Client: An exposed phenylalanine sits on a loop beside the sheet I want to bind. The target is a PEP-CTERM protein-sorting domain-containing protein from Gloeothece citriformis.

Target sequence: MAISVNHAWANPFTFKQNTITGESFWSGTFSGNDINNNNILETNELNSFDLLLDLDSVSFFLNNLSDFEYVLGSTNLISFSVQKTVALDDELATSREYSLSVNGFVPFSRLSVLTFLGDEPVSIADGASNQPVNVKPVPEPLSLGGILLASFMGTSFKRILKKTKV

Starting minibinder: MRRERLKRRVRRLRRVEKLDKKLNRLIRRLYRLAAKSGNEEAVKALLERMSREEEFSMGDDSAEENLKEFIEYVEAAIEELEQ

Backbone model:
Amino acid sequence: MAISVNHAWANPFTFKQNTITGESFWSGTFSGNDINNNNILETNELNSFDLLLDLDSVSFFLNNLSDFEYVLGSTNLISFSVQKTVALDDELATSREYSLSVNGFVPFSRLSVLTFLGDEPVSIADGASNQPVNVKPVPEPLSLGGILLASFMGTSFKRILKKTKV
Amino acid sequence: MRRERLKRRVRRLRRVEKLDKKLNRLIRRLYRLAAKSGNEEAVKALLERMSREEEFSMGDDSAEENLKEFIEYVEAAIEELEQ
Repeated sequence: MAISVNHAWANPFTFKQNTITGESFWSGTFSGNDINNNNILETNELNSFDLLLDLDSVSFFLNNLSDFEYVLGSTNLISFSVQKTVALDDELATSREYSLSVNGFVPFSRLSVLTFLGDEPVSIADGASNQPVNVKPVPEPLSLGGILLASFMGTSFKRILKKTKV
Repeated sequence: MRRERLKRRVRRLRRVEKLDKKLNRLIRRLYRLAAKSGNEEAVKALLERMSREEEFSMGDDSAEENLKEFIEYVEAAIEELEQ
């Protein structure tokens, strides 16, 4: 049983970006409070962060995040970096490091994927997108339009997942 | 031999990543200065040009040089707006 003594209100948001070919690149949610009242939500002010990278279905959380800034009230003025290493096969000692840098101010985002055998890099793949980043506040519970849109997008997402993407 | 080329590409990628982080910080600063001084349209045009030029240079020799050049442009723009 926990209560927040810091104004209990988290401002939930959704955010996403498409690939240069118009397919989903990444999407997610975050929440936080502008504690220093500078109209910019920063890394240390976040309560939650989750991002799904469509390539290989990799999830990033707050412990993978650095250099986050979001201009409150904007639909696109956000930037951050996420990085994570995923074990592919413990017996073969293979792993993959995913690094995504997002800058909505430009816009320009950059992805690198390094595959390792032990400590040796064995491949590099990269990609980029200059498509807009879209940031939206989560609608209040009484917003019927927001509820319907979220349900519709969820259905469409399943159809996209049947194809491999770079 | 090919292992050494890949290691060199990884080291270059790491340098590019550091430059990219620096550029992102400078772009955020530039945007804030532009908003305060009413120069948002000019800065938007500059950033859109950079967006087109940055698109596919990751991991090769030109990416590092392009980022250094863009950083110089952003730094000059910041200095101009801080006058």

How do they meet?

Consultant: All structures and binding effects here are computed, and none is measured. The binder's first helix lies across the sheet, from the target's P121 and I124, past E97 and R110, to E69 and that phenylalanine, F105. Its second helix and the following loop sit by the target's V106 and F108.

Client: Take K7R+E17R. The binder's K7 forms a salt bridge with the target's E120, while E17 hydrogen-bonds to the target's S112 and lies near E97.

Consultant: The modelled interface improves, and this becomes the working design. R7 keeps its bridge and adds contact with P121. R17 keeps the S112 bond, lies against S99 and pairs with E97. Turning repulsion into attraction probably helps, though the edits' shares cannot be separated.

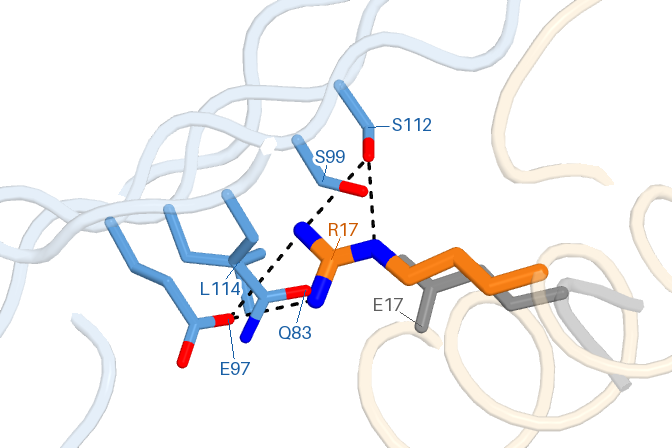
E17R is shown near the target's E97, S99 and S112, with the old side chain gray, the new one orange and target residues blue. Each close-up shows one of several predicted models, with close polar atoms joined by dashes; a bond that most other predictions lack is treated as absent in the text.

Client: What about R28Q+M58A? R28 bridges to the target's E69, hydrogen-bonds to S79 and the D67 backbone, and rests on F105. M58 covers the target's R110 and D126 through A128.

Consultant: This design is predicted to bind much more weakly. The pose shifts, Q28 bonds only to the target's S101, and A58 has no lasting contact. Glutamine lacks arginine's charge and reach, which may matter, but both edits remove contacts.

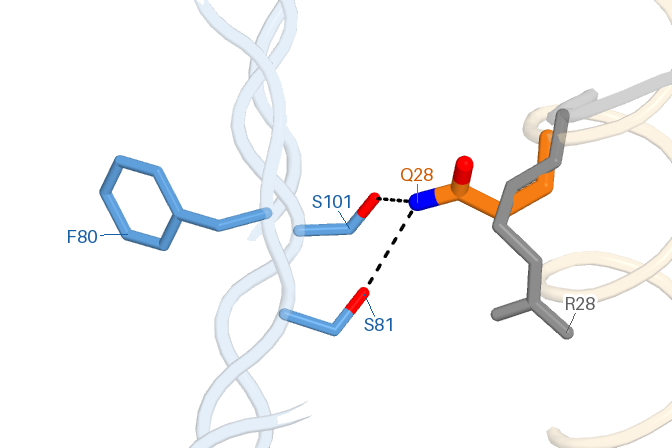
R28Q appears with the target's F80, S81 and S101, the old binder overlaid on the new pose.

Client: And L6Q+F56N? L6 sits on the target's P121, V122 and I124, and F56 on its F108.

Consultant: The modelled interface deteriorates sharply, leaving no reliable placement from which to read contacts. Two hydrophobic contacts receive polar amides at once, and either could be responsible.

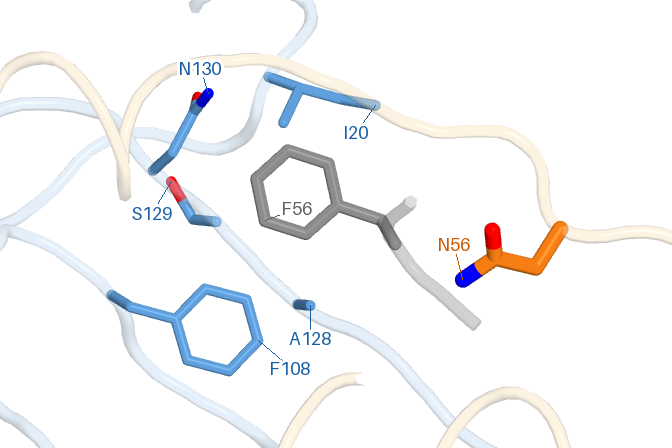
F56N is superimposed on the earlier pose, near the target's I20, F108 and N130.

Client: Consider R17L+D20E. R17 reaches the target's E97, S99 and S112, and D20 pairs with its R110.

Consultant: Predicted binding is worse. E20 preserves the salt bridge, but L17 only grazes the two serines, and the binder's loop loses backbone bonds to R110 and D126. Leucine can neither pair with an acid nor hydrogen-bond through its side chain, making it the likelier cause.

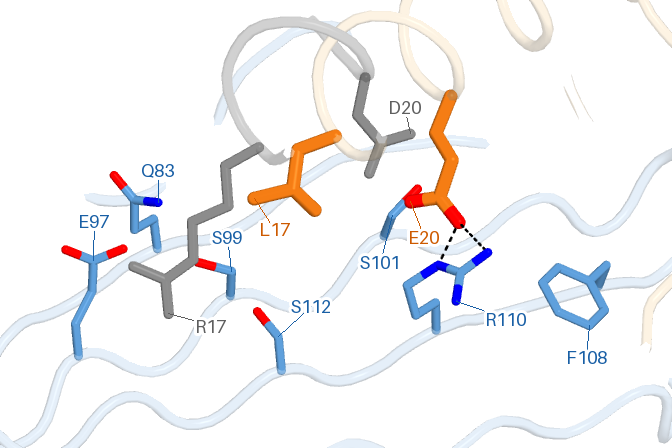
R17L+D20E is drawn with the target's E97, S99, R110 and S112.

Client: How does L13I+R28Y+M58L fare? L13 lies on the target's S112 and L114, R28 ties into the E69 region, and M58 spans R110 and D126.

Consultant: It is predicted to bind far worse. In a shifted pose, I13 takes over the target's P121 to I124 stretch from the binder's L6, and L58 meets I124 and D126. Y28 hydrogen-bonds to E69 without a salt bridge. The helix seems to slip out of register, with no single edit clearly to blame.

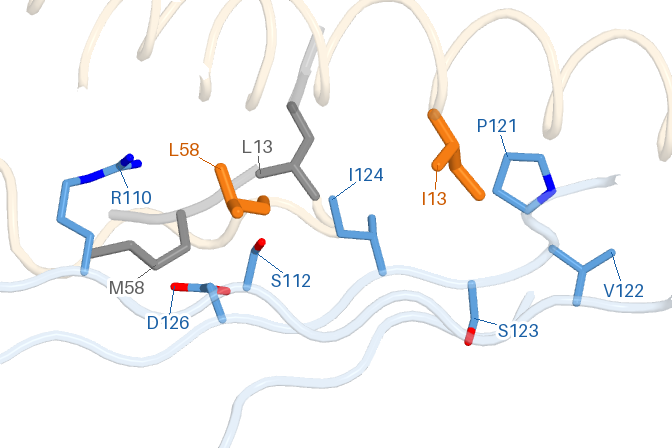
M58L and L13I are shown with the target's R110, P121, I124 and D126.

Client: Suppose we use K21H+E48I. K21 only brushes the target's S66, D67 and S81, and E48 its V106.

Consultant: The modelled interface holds about level, so the working design stays. H21 gains a hydrogen bond to S81, I48 remains marginal, and the binder's loop loses contact with D126. An extra bond at the rim need not bring a net gain.

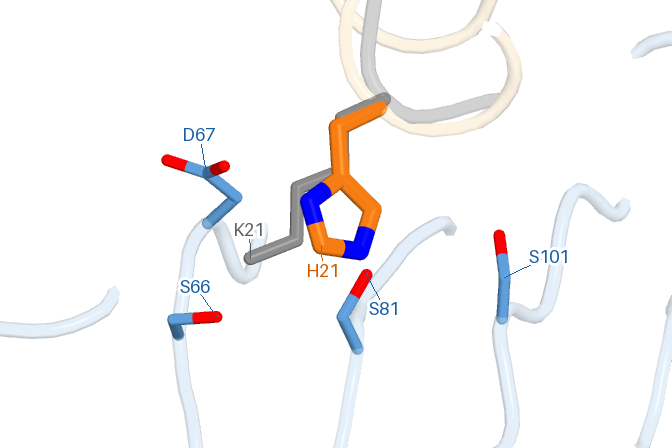
K21H is pictured beside the target's S66, D67 and S81.

Client: What of R9W+R28K? R9 leans on the target's I124, and R28 engages its D67, E69, S79 and F105.

Consultant: Binding is predicted to be weaker. W9 still leans on I124. K28 keeps the D67 backbone bond and its neighbours, but loses the E69 salt bridge and the S79 hydrogen bond. Arginine's broad, flat tip probably serves several partners as lysine's cannot, although tryptophan may share the cost.

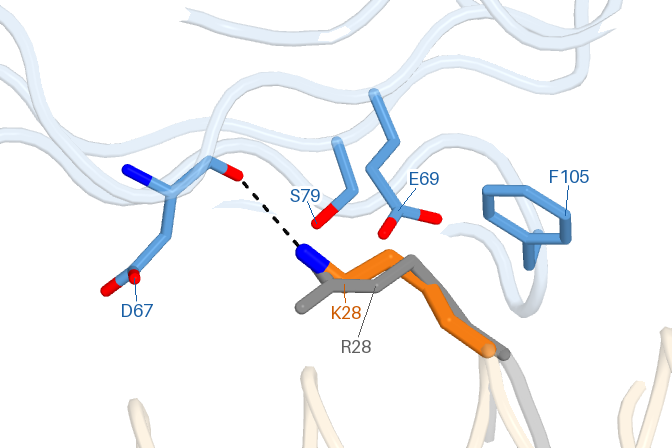
R28K is seen among the target's D67, E69, S79 and F105.

Client: Now R14K+N24H+I27Q. R14 pairs with the target's E97, N24 hydrogen-bonds to its S101 and N103, and I27 touches F105.

Consultant: Predicted binding is essentially unchanged, and the edits are set aside. K14 hardly reaches E97, H24 rests on its two partners without hydrogen bonds, and Q27 bonds to N103 while touching V106. The binder's D20 picks up S101, so gains may offset losses.

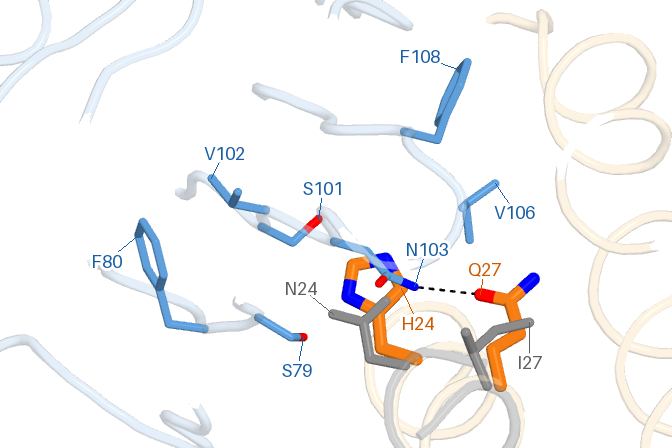
N24H+I27Q is displayed with the target's S101, N103 and V106.

Client: And R14V+N24T, at the same salt bridge to the target's E97 and the same bonds to S101 and N103?

Consultant: The modelled interface is about as good as before, with nothing carried forward. V14 makes no consistent contact, and T24 retains only the N103 bond. The bridge from position 14 looks dispensable, perhaps because the binder's R17 also pairs with E97.

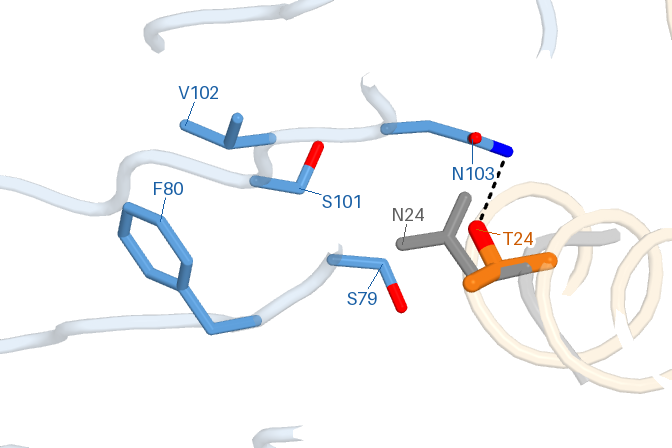
N24T is shown by the target's S101, V102 and N103.

Client: Then R3K+K21T? R3 skims the target's E120, and K21 its S66, D67 and S81.

Consultant: Predicted affinity stays much the same, as does the working design. K3 and T21 remain peripheral, which probably explains the tolerance. The binder's R25 gains a bridge to D67, while its S57 loses a backbone bond to the target's R110.

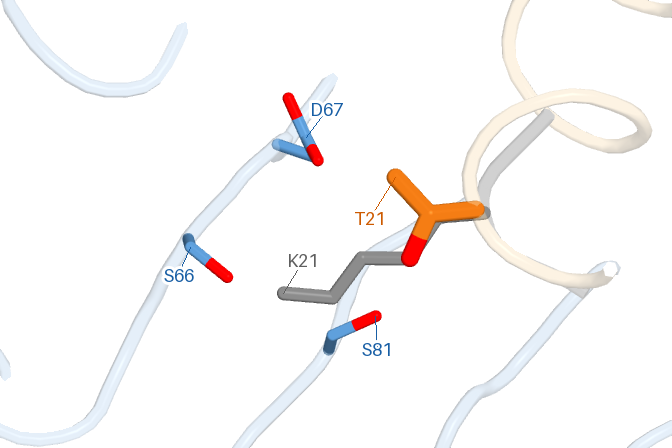
K21T is drawn near the target's S66, D67 and S81.

Client: What happens with L6F+L13W+R17Q? The leucines cover the target's P121, V122, I124, S112 and L114, and R17 pairs with its E97.

Consultant: The modelled interface deteriorates. F6 keeps its patch and adds S123, but W13 leaves S112 and L114 for I124 and D126. Q17 loses the salt bridge and scarcely meets S99 and S112. The missing charge, the bulkier rings or both could account for it.

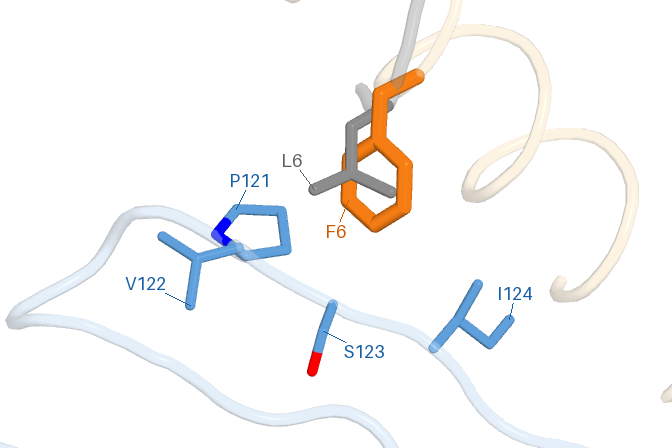
L6F appears against the target's P121, V122, S123 and I124.

Client: Take A35R+M58A+D60A. A35 and D60 have no regular partner, and M58 lies over the target's R110 and D126 through A128.

Consultant: This is predicted to bind more tightly and becomes the working design. The backbones of A58 and A60 bond to R110 and D126, replacing bonds from the binder's S57 and G59, and its S51 gains a backbone bond to the target's N130. R35 just brushes the target's N39 and V71. Removing an acid near D126 may let the loop settle, though no edit is isolated. Since M58A is acceptable here, R28Q is the stronger suspect in their earlier pairing.

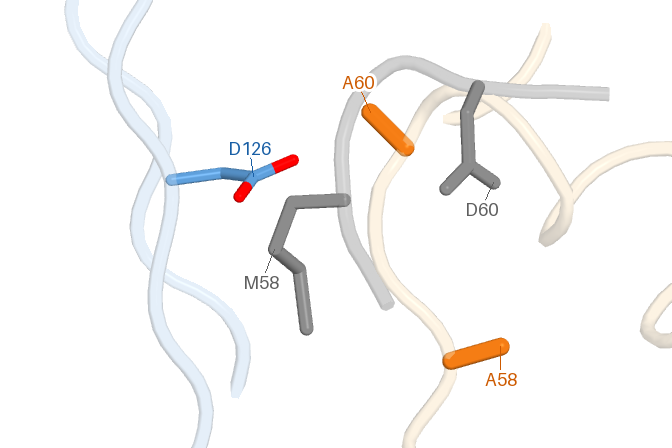
M58A+D60A is shown with the target's D126, the old binder overlaid on the new pose.

Client: How about R17K+L67I? R17 contacts the target's E97, S99 and S112, while L67, on the binder's third helix, hardly meets the target's R110.

Consultant: The design is predicted to bind worse. K17 keeps the E97 bridge and hydrogen-bonds to S99, but gives up S112, and I67 stays marginal. Charge alone may not suffice at position 17, though isoleucine could also disturb the binder's own packing.

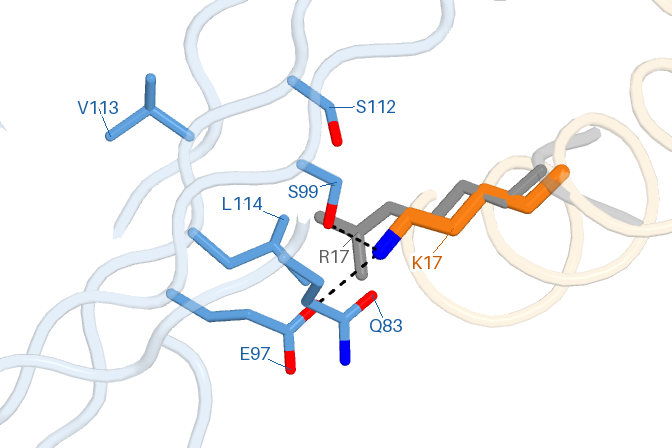
R17K is pictured with the target's E97, S99 and S112.

Client: And Y31E+L47M+R52Q? Y31 rests on the target's L77 and F105, L47 also meets F105, and R52 has no settled contact.

Consultant: The modelled interface deteriorates greatly, and the binder docks differently. E31 still touches F105 and bonds to the target's N103, but lies near the like-charged E69. M47 moves to the target's V106, F108 and N130, the last of which Q52 grazes. Trading an aromatic ring for an acid beside E69 is a plausible cause.

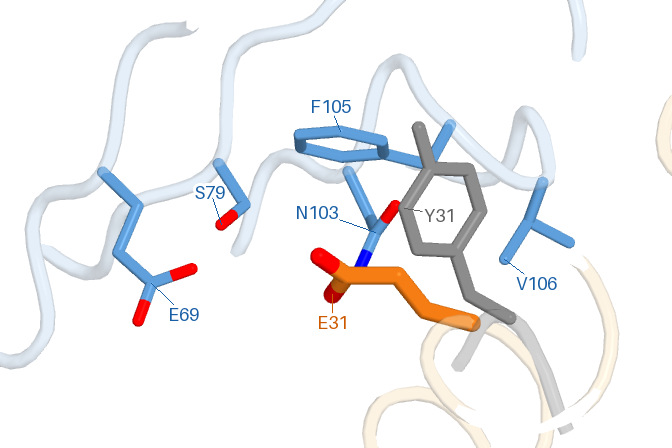
Y31E is seen with the target's E69, N103 and F105, the old binder superimposed on the new pose.

Client: Consider D20L+R25E+R28M. D20 pairs with the target's R110, R25 lightly touches its D67, and R28 bridges to E69 amid hydrogen bonds.

Consultant: Much weaker binding is predicted, in another pose. L20 lies on the target's S112, E25 has no stable partner, and M28 touches D67 and S79 without polar bonds. Two salt bridges vanish and an acid arrives near an acidic patch, so lost charge complementarity is the likely reason.

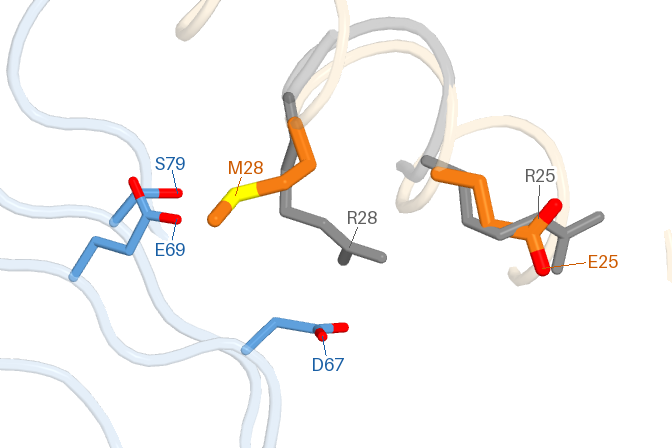
R28M and R25E appear with the target's D67, E69 and S79, the old binder overlaid on the new pose.

Client: What about R3Q+V16A+L47V? R3 is at the fringe of the target's E120, V16 touches its R110, and L47 its F105.

Consultant: The modelled interface is neither clearly better nor worse, so the working design stands. Q3 hydrogen-bonds to E120 and the target's P121 backbone, A16 loses contact, and V47 switches to the target's V106. These small trades seem to cancel.

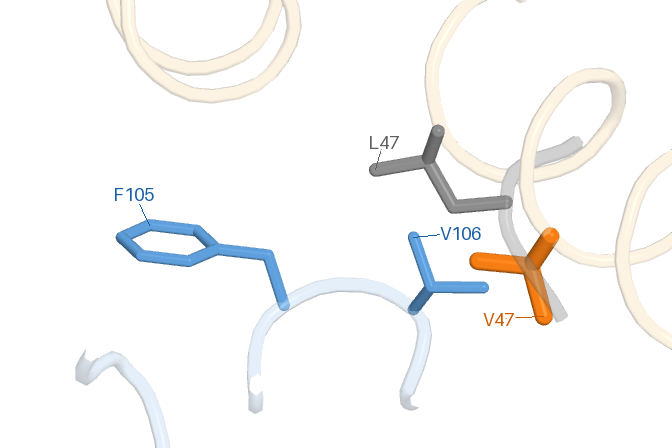
L47V is drawn beside the target's F105 and V106.

Client: And R14W+R17H+Y31L? Both arginines pair with the target's E97, R17 also meets S99 and S112, and Y31 covers L77 and F105.

Consultant: It is predicted to bind far more weakly, and no dependable pose emerges. Histidine is shorter than arginine and mostly neutral, so E97 probably loses both partners. The ring lost at position 31 may contribute too.

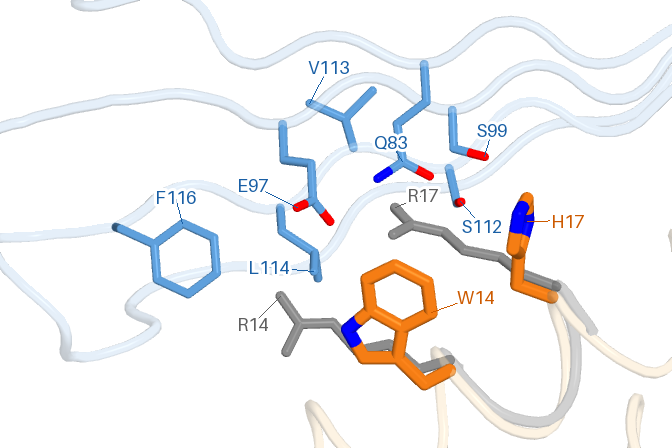
R17H and R14W are overlaid on the earlier pose, near the target's E97, S99, S112 and F116.

Client: How does R28Q+F56L do? R28 holds the target's D67, E69, S79 and F105, and F56 lies against its V106 and F108.

Consultant: The modelled interface deteriorates severely as the binder takes a different pose. Q28 only skirts the target's strands around S79 and S101, and L56 makes no sustained contact. Both the polar network and the aromatic packing are gone, and either loss could unseat the binder.

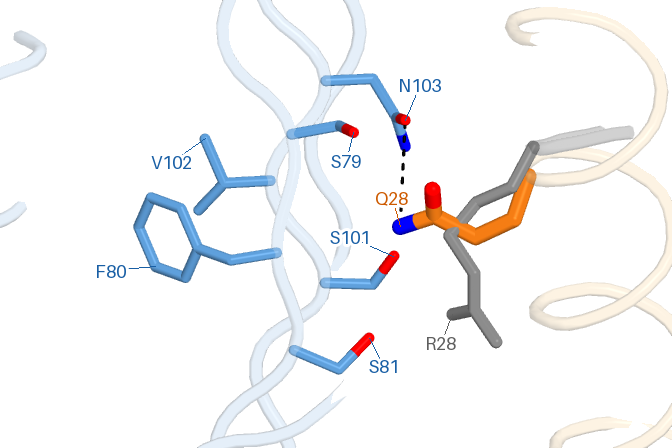
R28Q is shown near the target's S79, S81 and S101, the old binder superimposed on the new pose.

Client: Which design is best overall?

Consultant: The one carrying K7R+E17R+A35R+M58A+D60A. It is predicted to bind far better than the start, with a confidently modelled interface.

Final sequence: MRRERLRRRVRRLRRVRKLDKKLNRLIRRLYRLARKSGNEEAVKALLERMSREEEFSAGADSAEENLKEFIEYVEAAIEELEQ

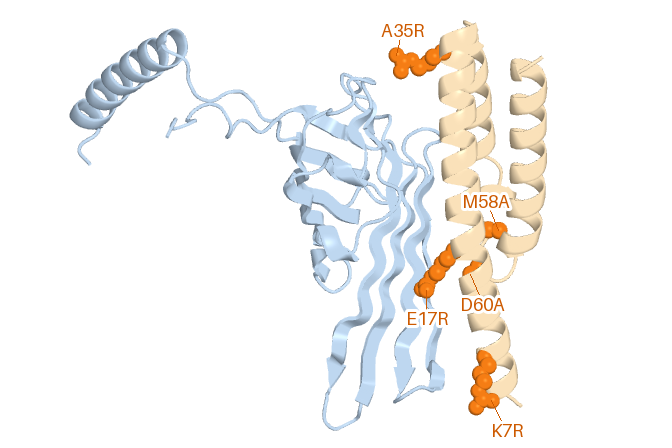
The whole final complex has the target in pale blue, the binder in pale orange and side chains that differ from the start as orange spheres.

Client: So what does this target want?

Consultant: The predictions favor arginine at binder positions 17 and 28, the first joining the target's E97 and S112, the second its E69, S79 and D67 backbone. Every design replacing either arginine is predicted to bind worse, even with lysine, although other edits always accompany the swap.

They also favor keeping the binder's aliphatic L6, V10 and L13 over the target's L114 and P121 to I124, an acid at position 20 facing R110, Y31 on L77 and F105, and F56 on V106 and F108. The best design has R7 by the target's E120, and alanines at 58 and 60 whose backbones bond to R110 and D126. Binder positions 3, 14, 21 and 24 appear more forgiving.

Avoid acids facing the target's E69 or E97, leaving E97 without a positive partner, and polar replacements at binder positions 6 and 56 together.